Target, acylphosphatase from Bacillales: MEKNEVAHVIVSGRVQGVGFRYHTQFLANQLHIRGWVRNNDDGSVEVMAEGEQKAMEKFIAGLKKGPSRFAKVTDVYIEYLPNQEHFKDFRVLY

Starting antibody Fv: VH: QVQLVQSGAEVKKPGASVKVSCKASGYTITNYYINWVRQAPGQGLEWMGEISFGTGDTYYDEKFQGRVTMTRDTSISTAYMELSRLRSDDTAVYYCARSISLGEIDEIYWGQGTTVTVSS VL: DIQMTQSPSFLSASVGDRVTITCRASQSVPELLAWYQQKPEKAPKRLIYKASFLDSGVPSRFSGSGSGTEFTLTISSLQPEDFATYYCQQDLDLPETFGQGTKLEIK

Predicted structure:
Amino acid sequence: MEKNEVAHVIVSGRVQGVGFRYHTQFLANQLHIRGWVRNNDDGSVEVMAEGEQKAMEKFIAGLKKGPSRFAKVTDVYIEYLPNQEHFKDFRVLY
Amino acid sequence: QVQLVQSGAEVKKPGASVKVSCKASGYTITNYYINWVRQAPGQGLEWMGEISFGTGDTYYDEKFQGRVTMTRDTSISTAYMELSRLRSDDTAVYYCARSISLGEIDEIYWGQGTTVTVSS
Amino acid sequence: DIQMTQSPSFLSASVGDRVTITCRASQSVPELLAWYQQKPEKAPKRLIYKASFLDSGVPSRFSGSGSGTEFTLTISSLQPEDFATYYCQQDLDLPETFGQGTKLEIK
Repeated sequence: MEKNEVAHVIVSGRVQGVGFRYHTQFLANQLHIRGWVRNNDDGSVEVMAEGEQKAMEKFIAGLKKGPSRFAKVTDVYIEYLPNQEHFKDFRVLY
Repeated sequence: QVQLVQSGAEVKKPGASVKVSCKASGYTITNYYINWVRQAPGQGLEWMGEISFGTGDTYYDEKFQGRVTMTRDTSISTAYMELSRLRSDDTAVYYCARSISLGEIDEIYWGQGTTVTVSS
Repeated sequence: DIQMTQSPSFLSASVGDRVTITCRASQSVPELLAWYQQKPEKAPKRLIYKASFLDSGVPSRFSGSGSGTEFTLTISSLQPEDFATYYCQQDLDLPETFGQGTKLEIK
């Protein structure tokens, strides 16, 4: 049985209104990461991510760098969750 | 415009297998999913599984695990669903549905359905 | 697996009525819920995706709302062509799952 990681990620900075969610989906699809991304009311971007350990490392590195050229990431909070998910794909929420 | 055309109706005996085809036309993108959904007479919709058309990766509902096989042939834009060890309660209309969600795109197109009748 | 429960299972109404169908998920699906209409011997037709977005060509009398675990489909003024069976579906997790359906009949 292959073991996937599940991560809850909060990205802070100038991250809303700059295409961050759509570029995050593109990155996730390239890395075979499943989950979702949405804008929070406090101006942060929230991500749930599921995938293989190496893919997850690359995905999180991409979030820290800022997947959109107009984004400015100032902080990334990461919590790894013990429960396995079976997300269908990577979705953009509103 | 995307169109999904499924193979014709099938009549089978218990214990046999059936293979339903689903041909997509009018679209060149290969990074979509084909879902298979069935509906027994007078019953609701029952999701059976999916196949990624681009990678061939599959996921089956546990109810069908071990009896269902989903495949695709990218050269003719066709997906297949094969159900083995048929029982009378497999009598249903079998639908394929093509889905894609990318950015603001969220689309689904359904085939016309294929009636499979399993009777002794 | 995420179970979807619709209410009511049957609904009798007249042309011009406002009707509401509800759908409950056994766990949160944020906004990843779709509504389908199905007429006899026809493939399902998606009306609503992501809880509240109208699919292409769907009349504006249809609307969806809700998030998390509780969702509604509303038809503001029922038309003769709206008598059908309605299904909700979550598409957050695999396996994708449908509600049991709501049959909307002429009173």

The site centers on the target's C-terminal loop, Glu85 to Tyr94, with Tyr22 and Gln25 on a nearby helix. The VL loops lie along this tail and form salt bridges with target Lys88 and Arg91, while CDR-H3 reaches both Arg91 and the helix. All structures and outcomes here are computed from predicted complexes, not measured.

Numbering runs sequentially along each chain. Binder residues are marked VH or VL, and unmarked residues belong to the target. Each mutant is compared with its parent, the best design so far.

What does VL L94S, in CDR-L3, do to the design?

Prediction: The modelled interface deteriorates sharply. VL Leu94 rests against target Lys88 and shares a backbone hydrogen bond with His86, whereas the mutant has no reliable binding geometry. Serine can make the same backbone bond, so the missing nonpolar side chain is the likelier cause.

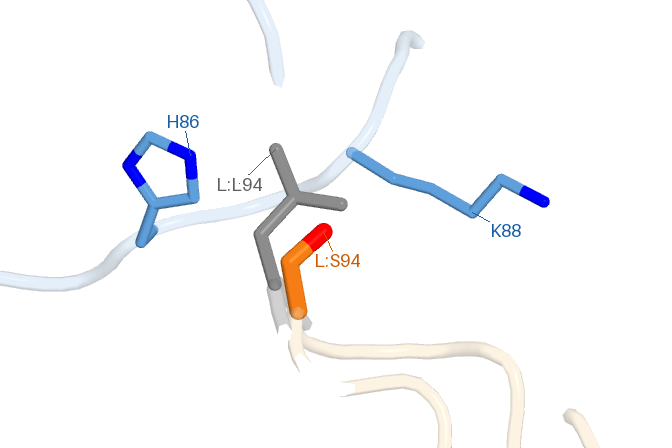
VL L94S beside target His86 and Lys88, with the old side chain gray, the new one orange and target residues blue. The close-ups each come from a single predicted structure, whose polar contacts are dashed; the description keeps to bonds found in a majority of the models.

How does VL L32W, in CDR-L1, fare?

Prediction: It brings a large predicted loss. VL Leu32 sits against target Arg91 and Leu93, and with tryptophan the complex cannot be placed with confidence. The indole ring may be too large for that space.

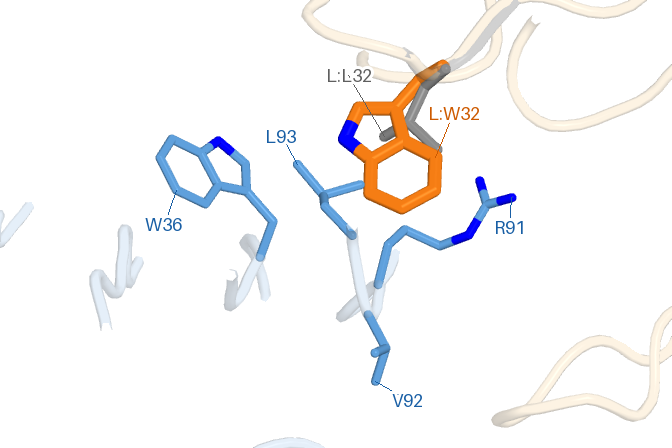
VL L32W overlaid on the parent's pose, with target Trp36, Arg91, Val92 and Leu93.

What follows from VL E96W, in CDR-L3?

Prediction: The calculation strongly disfavors it. VL Glu96 lies against target Lys88 and forms a salt bridge with it, while the mutant's docking is uncertain. Tryptophan removes the complementary charge and adds bulk, and either could be responsible.

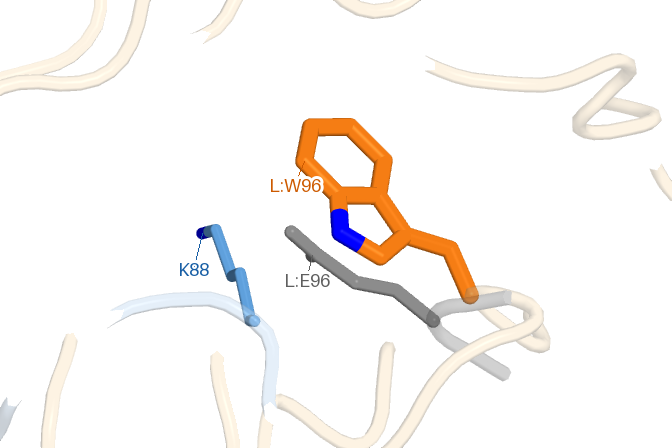
VL E96W beside target Lys88.

What is the effect of VH S99G, in CDR-H3?

Prediction: Predicted affinity decreases steeply. VH Ser99 only grazes target Lys88, so its contacts do not explain why the mutant lacks a dependable pose. Glycine may make the base of the loop too flexible.

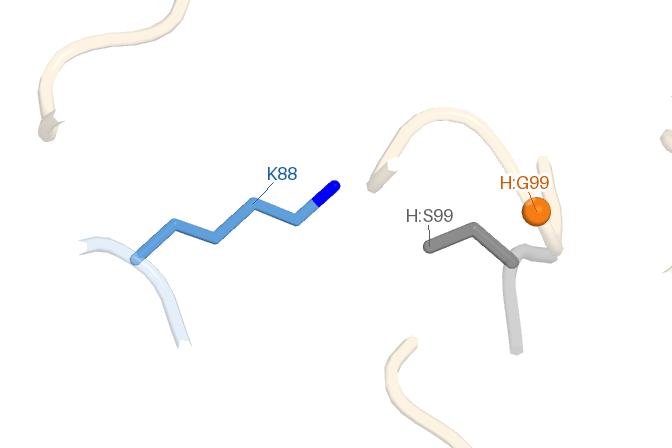
VH S99G superimposed on the parent's pose near target Lys88.

How does VL P30I, in CDR-L1, compare with the parent?

Prediction: Predicted affinity increases, and this mutant becomes the parent. Proline touches only target Leu93, whereas isoleucine also reaches Trp36 on a neighboring strand. The branched side chain probably covers more of this hydrophobic patch. Elsewhere, VH Glu50 gains a salt bridge with target Lys88.

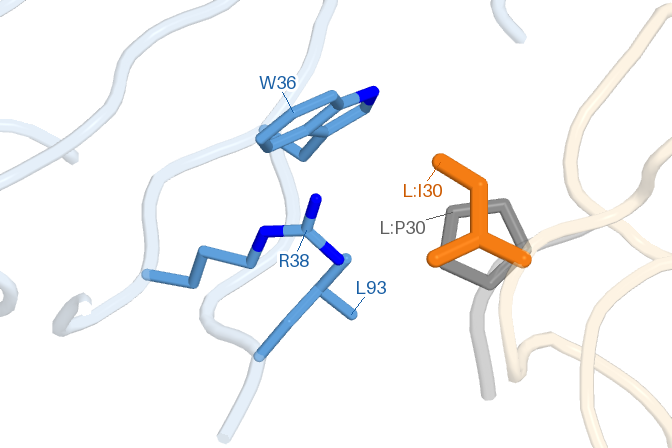
VL P30I with target Trp36, Arg38 and Leu93.

What happens with VL F53Y, in CDR-L2?

Prediction: The computed result is essentially unchanged, and the parent stays. VL Phe53 packs against target Tyr94, which the new tyrosine only brushes. The added hydroxyl appears to offer nothing here.

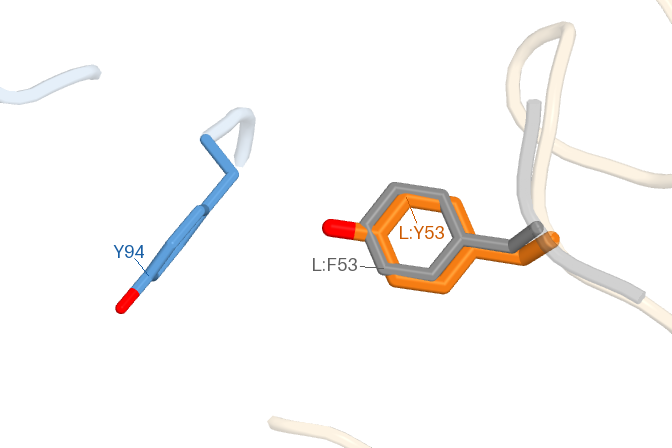
VL F53Y beside target Tyr94.

What comes of VH Y59S, in CDR-H2, combined with VL F53Y/L94F?

Prediction: The mutant greatly underperforms in silico. In the parent, VH Tyr59 and VL Leu94 hold target His86 and Lys88, and VL Phe53 meets Tyr94. The mutant yields no trustworthy arrangement. Since VL F53Y is neutral alone, suspicion falls on the ring removed beside His86 or the ring added beside Lys88, but their effects cannot be separated.

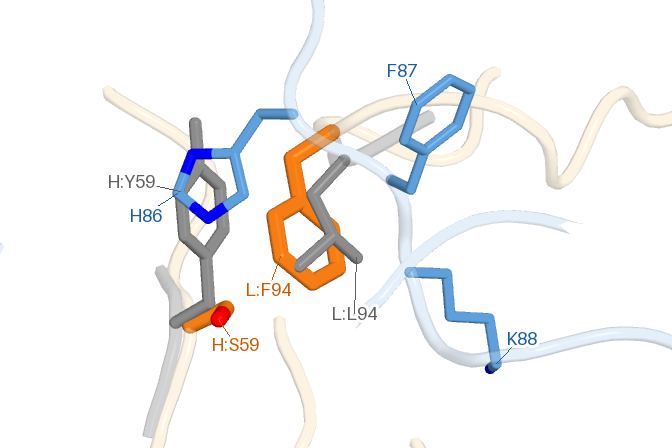
VL L94F and VH Y59S laid onto the parent's pose, with target His86, Phe87 and Lys88.

How do VH S99H/E104P, in CDR-H3, and VL D93N, in CDR-L3, fare together?

Prediction: The modelled interface improves, and all three edits carry forward. VL Asp93 sits close to the like-charged target Glu85, and neutral asparagine, lightly touching Glu85 through Lys88, plausibly relieves that repulsion. VH His99 grazes Arg91 as well as Lys88. VH Pro104 keeps the packing against Tyr22 but gives up glutamate's hydrogen bonds to Tyr22 and Tyr94, perhaps in exchange for a stiffer loop. VH Glu50 also gains a salt bridge with Arg34. No single edit can take the credit.

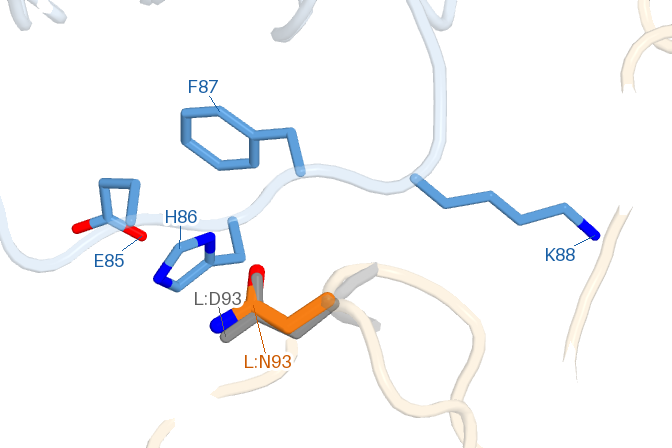
VL D93N with target Glu85, His86, Phe87 and Lys88.

What does VH S101D/P104E, within CDR-H3, do?

Prediction: It gives a predicted loss. VH Asp101 turns serine's hydrogen bond with target Arg91 into a salt bridge and keeps the backbone bond to Gln25, while VH Glu104 still lies against Tyr22. However, VL Lys50 now sits near the positive Arg91. That repulsion, or the loss of proline's rigidity, may outweigh a third acidic partner for the arginine.

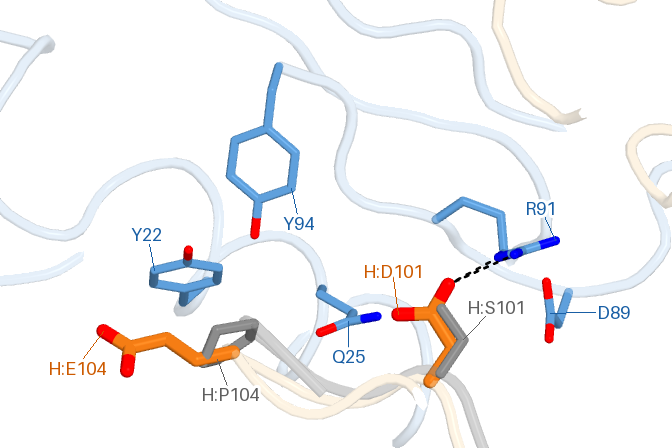
VH S101D/P104E with target Tyr22, Gln25, Asp89, Arg91 and Tyr94.

Where does VH H99W/S101T with VL K50W, in CDR-L2, rank?

Prediction: It is heavily disfavored by the calculation. VH Trp99 presses on target Lys88, and VH Thr101 bonds to Asp89 in place of Gln25 and Arg91. VL Trp50 trades lysine's hydrogen bond to the Val92 backbone for packing against Tyr94. The salt bridges from VH Glu50 to Arg34 and VH Asp106 to Arg91 disappear, as does VL Glu31's packing on target Leu93. Together, the larger side chains seem to displace existing contacts.

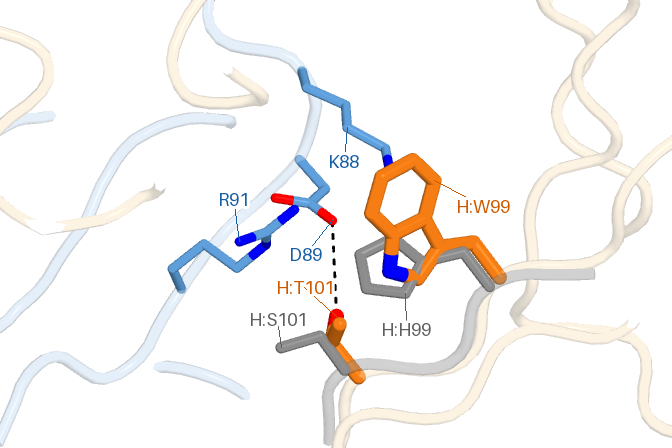
VH H99W/S101T with target Lys88, Asp89 and Arg91.

What results from pairing VH H99W with VL E96M?

Prediction: Expected affinity decreases. VH Trp99 packs against target Lys88, Asp89 and Arg91, where histidine makes only glancing contact. VL Met96 still touches Lys88 but cannot form the salt bridge. Extra packing may fail to repay the lost charge pair, though the tryptophan could itself be a burden.

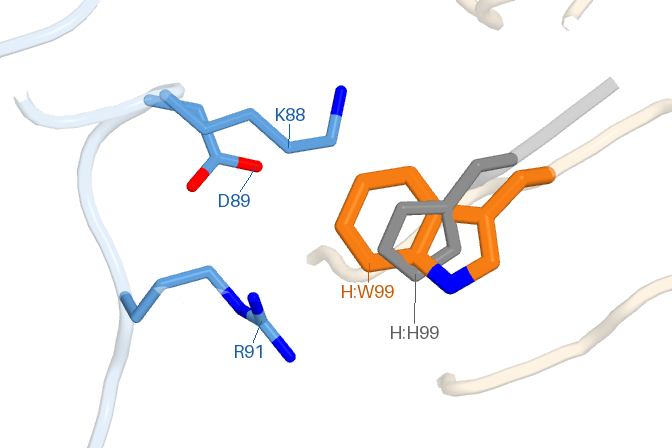
VH H99W beside target Lys88, Asp89 and Arg91.

How does VH H99Y/P104E compare?

Prediction: It underperforms the parent in silico. VH Tyr99 leans on target Lys88 and hydrogen-bonds to Arg91, but VH Ser101 loses its own bond to that arginine. VH Glu104 adds a hydrogen bond to Tyr22. These contacts do not readily explain the decline, which may reflect the missing proline.

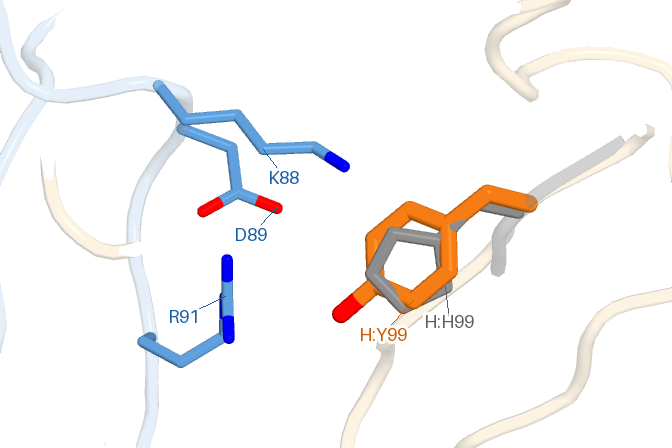
VH H99Y beside target Lys88, Asp89 and Arg91.

What about VH Y33K, in CDR-H1, together with VL N93L?

Prediction: The pair is favored by the calculation and becomes the parent. VH Lys33 exchanges tyrosine's packing on target Asp89 for a hydrogen bond to the Lys88 backbone. VL Leu93 settles against Glu85 and Phe87, which asparagine only skims. Either change could account for the gain, which comes despite the loss of the salt bridge between VH Glu50 and Arg34.

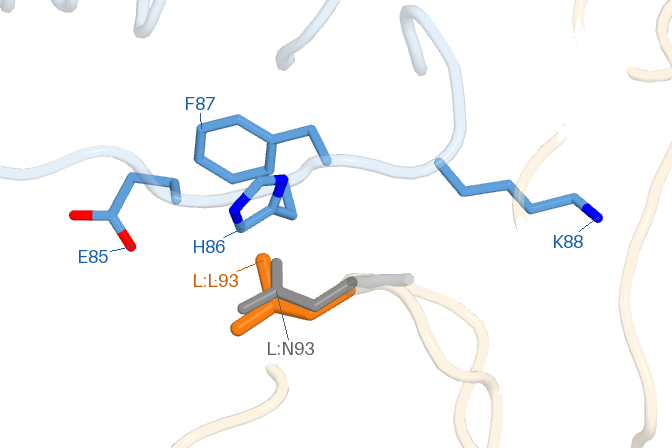
VL N93L with target Glu85, His86, Phe87 and Lys88.

What is the effect of VL L32V?

Prediction: Predicted affinity holds about level, so the parent is kept. The shorter valine retains target Leu93 but no longer reaches Arg91, which also loses its contacts with VH Ser101 and its salt bridge with VH Asp106. The contacts do not explain why this costs so little.

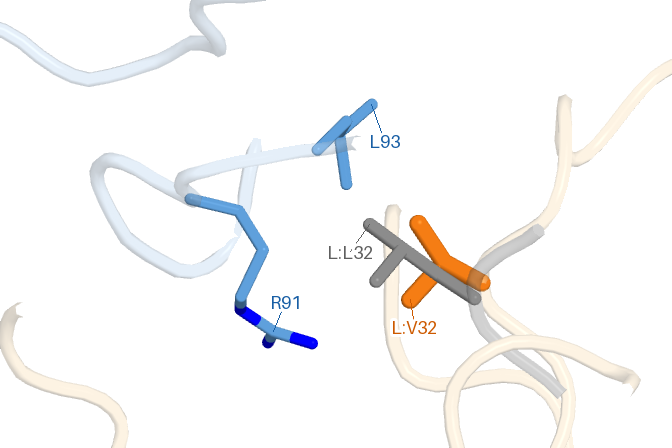
VL L32V with target Arg91 and Leu93.

How does VL E31F/L32W/L93Y, spanning CDR-L1 and CDR-L3, fare?

Prediction: The modelled interface deteriorates severely. In the parent, VL Glu31 bonds to the target Tyr94 backbone and joins VL Leu32 against target Leu93, while VL Leu93 covers Glu85 and Phe87. With three aromatic replacements, no credible pose emerges. VL L32W, already damaging alone, may be sufficient cause, so the other two edits cannot be judged.

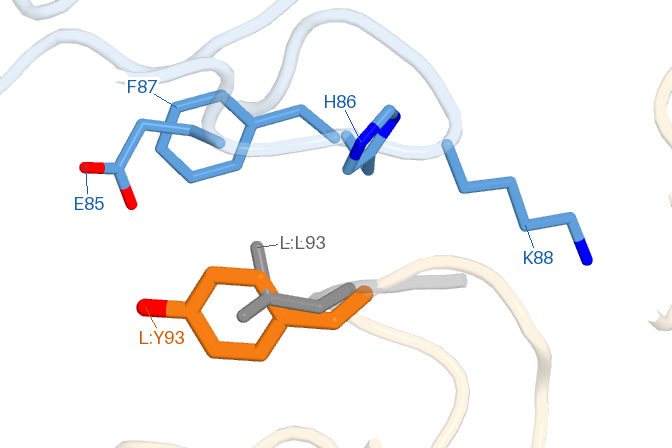
VL L93Y with target Glu85, His86, Phe87 and Lys88.

What happens when VH H99Y accompanies VL I30L?

Prediction: The mutant roughly ties in silico, and neither edit is kept. Like isoleucine, VL Leu30 covers target Trp36 and Leu93. VH Tyr99 again packs on Lys88 and bonds to Arg91 as VH Ser101 lets go of it, apparently an even trade. This hints that VH P104E is the costly part of VH H99Y/P104E.

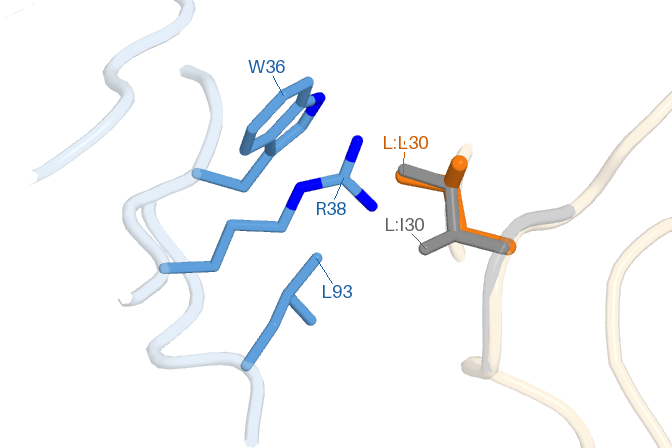
VL I30L with target Trp36, Arg38 and Leu93.

The best design overall carries VH Y33K/S99H/E104P and VL P30I/D93L. It shows a large predicted gain over the start, and its interface is modelled with confidence.

Final sequence: VH: QVQLVQSGAEVKKPGASVKVSCKASGYTITNYKINWVRQAPGQGLEWMGEISFGTGDTYYDEKFQGRVTMTRDTSISTAYMELSRLRSDDTAVYYCARHISLGPIDEIYWGQGTTVTVSS VL: DIQMTQSPSFLSASVGDRVTITCRASQSVIELLAWYQQKPEKAPKRLIYKASFLDSGVPSRFSGSGSGTEFTLTISSLQPEDFATYYCQQDLLLPETFGQGTKLEIK

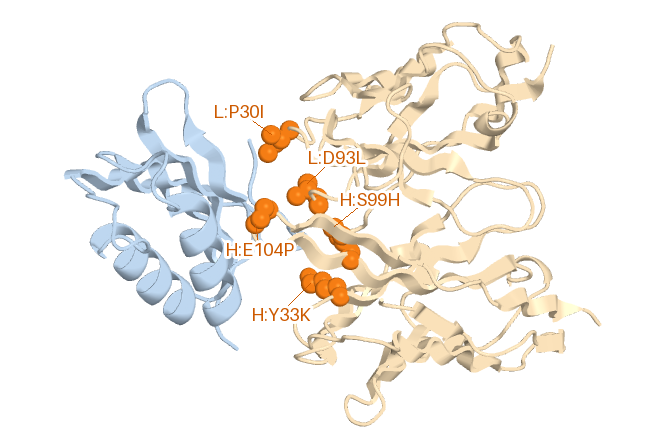
The final complex, with the target pale blue, the binder pale orange and side chains that differ from the start as orange spheres.

The predictions favor a binder that meets the basic residues of the target's C-terminal loop with acids: VL Glu96 for Lys88, and VL Asp91 and VH Asp106 for Arg91. Hydrogen bonds from VH Lys33 and VL Glu31, VL Lys50, VL Leu92 and VL Leu94 hold the loop's backbone. At the helix, the backbone of VH Ser101 and VH Gly103 engages Gln25, and VH Pro104, favored as part of a combination, rests on Tyr22.

Around these polar contacts, the calculations prefer medium-sized aliphatic side chains. That means isoleucine, or probably leucine, at VL 30 for target Trp36 and Leu93, leucine or valine at VL 32, and leucine at VL 94. An uncharged residue such as leucine appears to suit VL 93, beside target Glu85 and Phe87.

They disfavor tryptophan at VL 32 or VL 96, serine at VL 94 and glycine at VH 99. Combinations that put tryptophan at VH 99 or return glutamate to VH 104 also fall behind, even when they add contacts. On this target, the predictions favor modest added packing that leaves the central charge pairs and backbone bonds in place.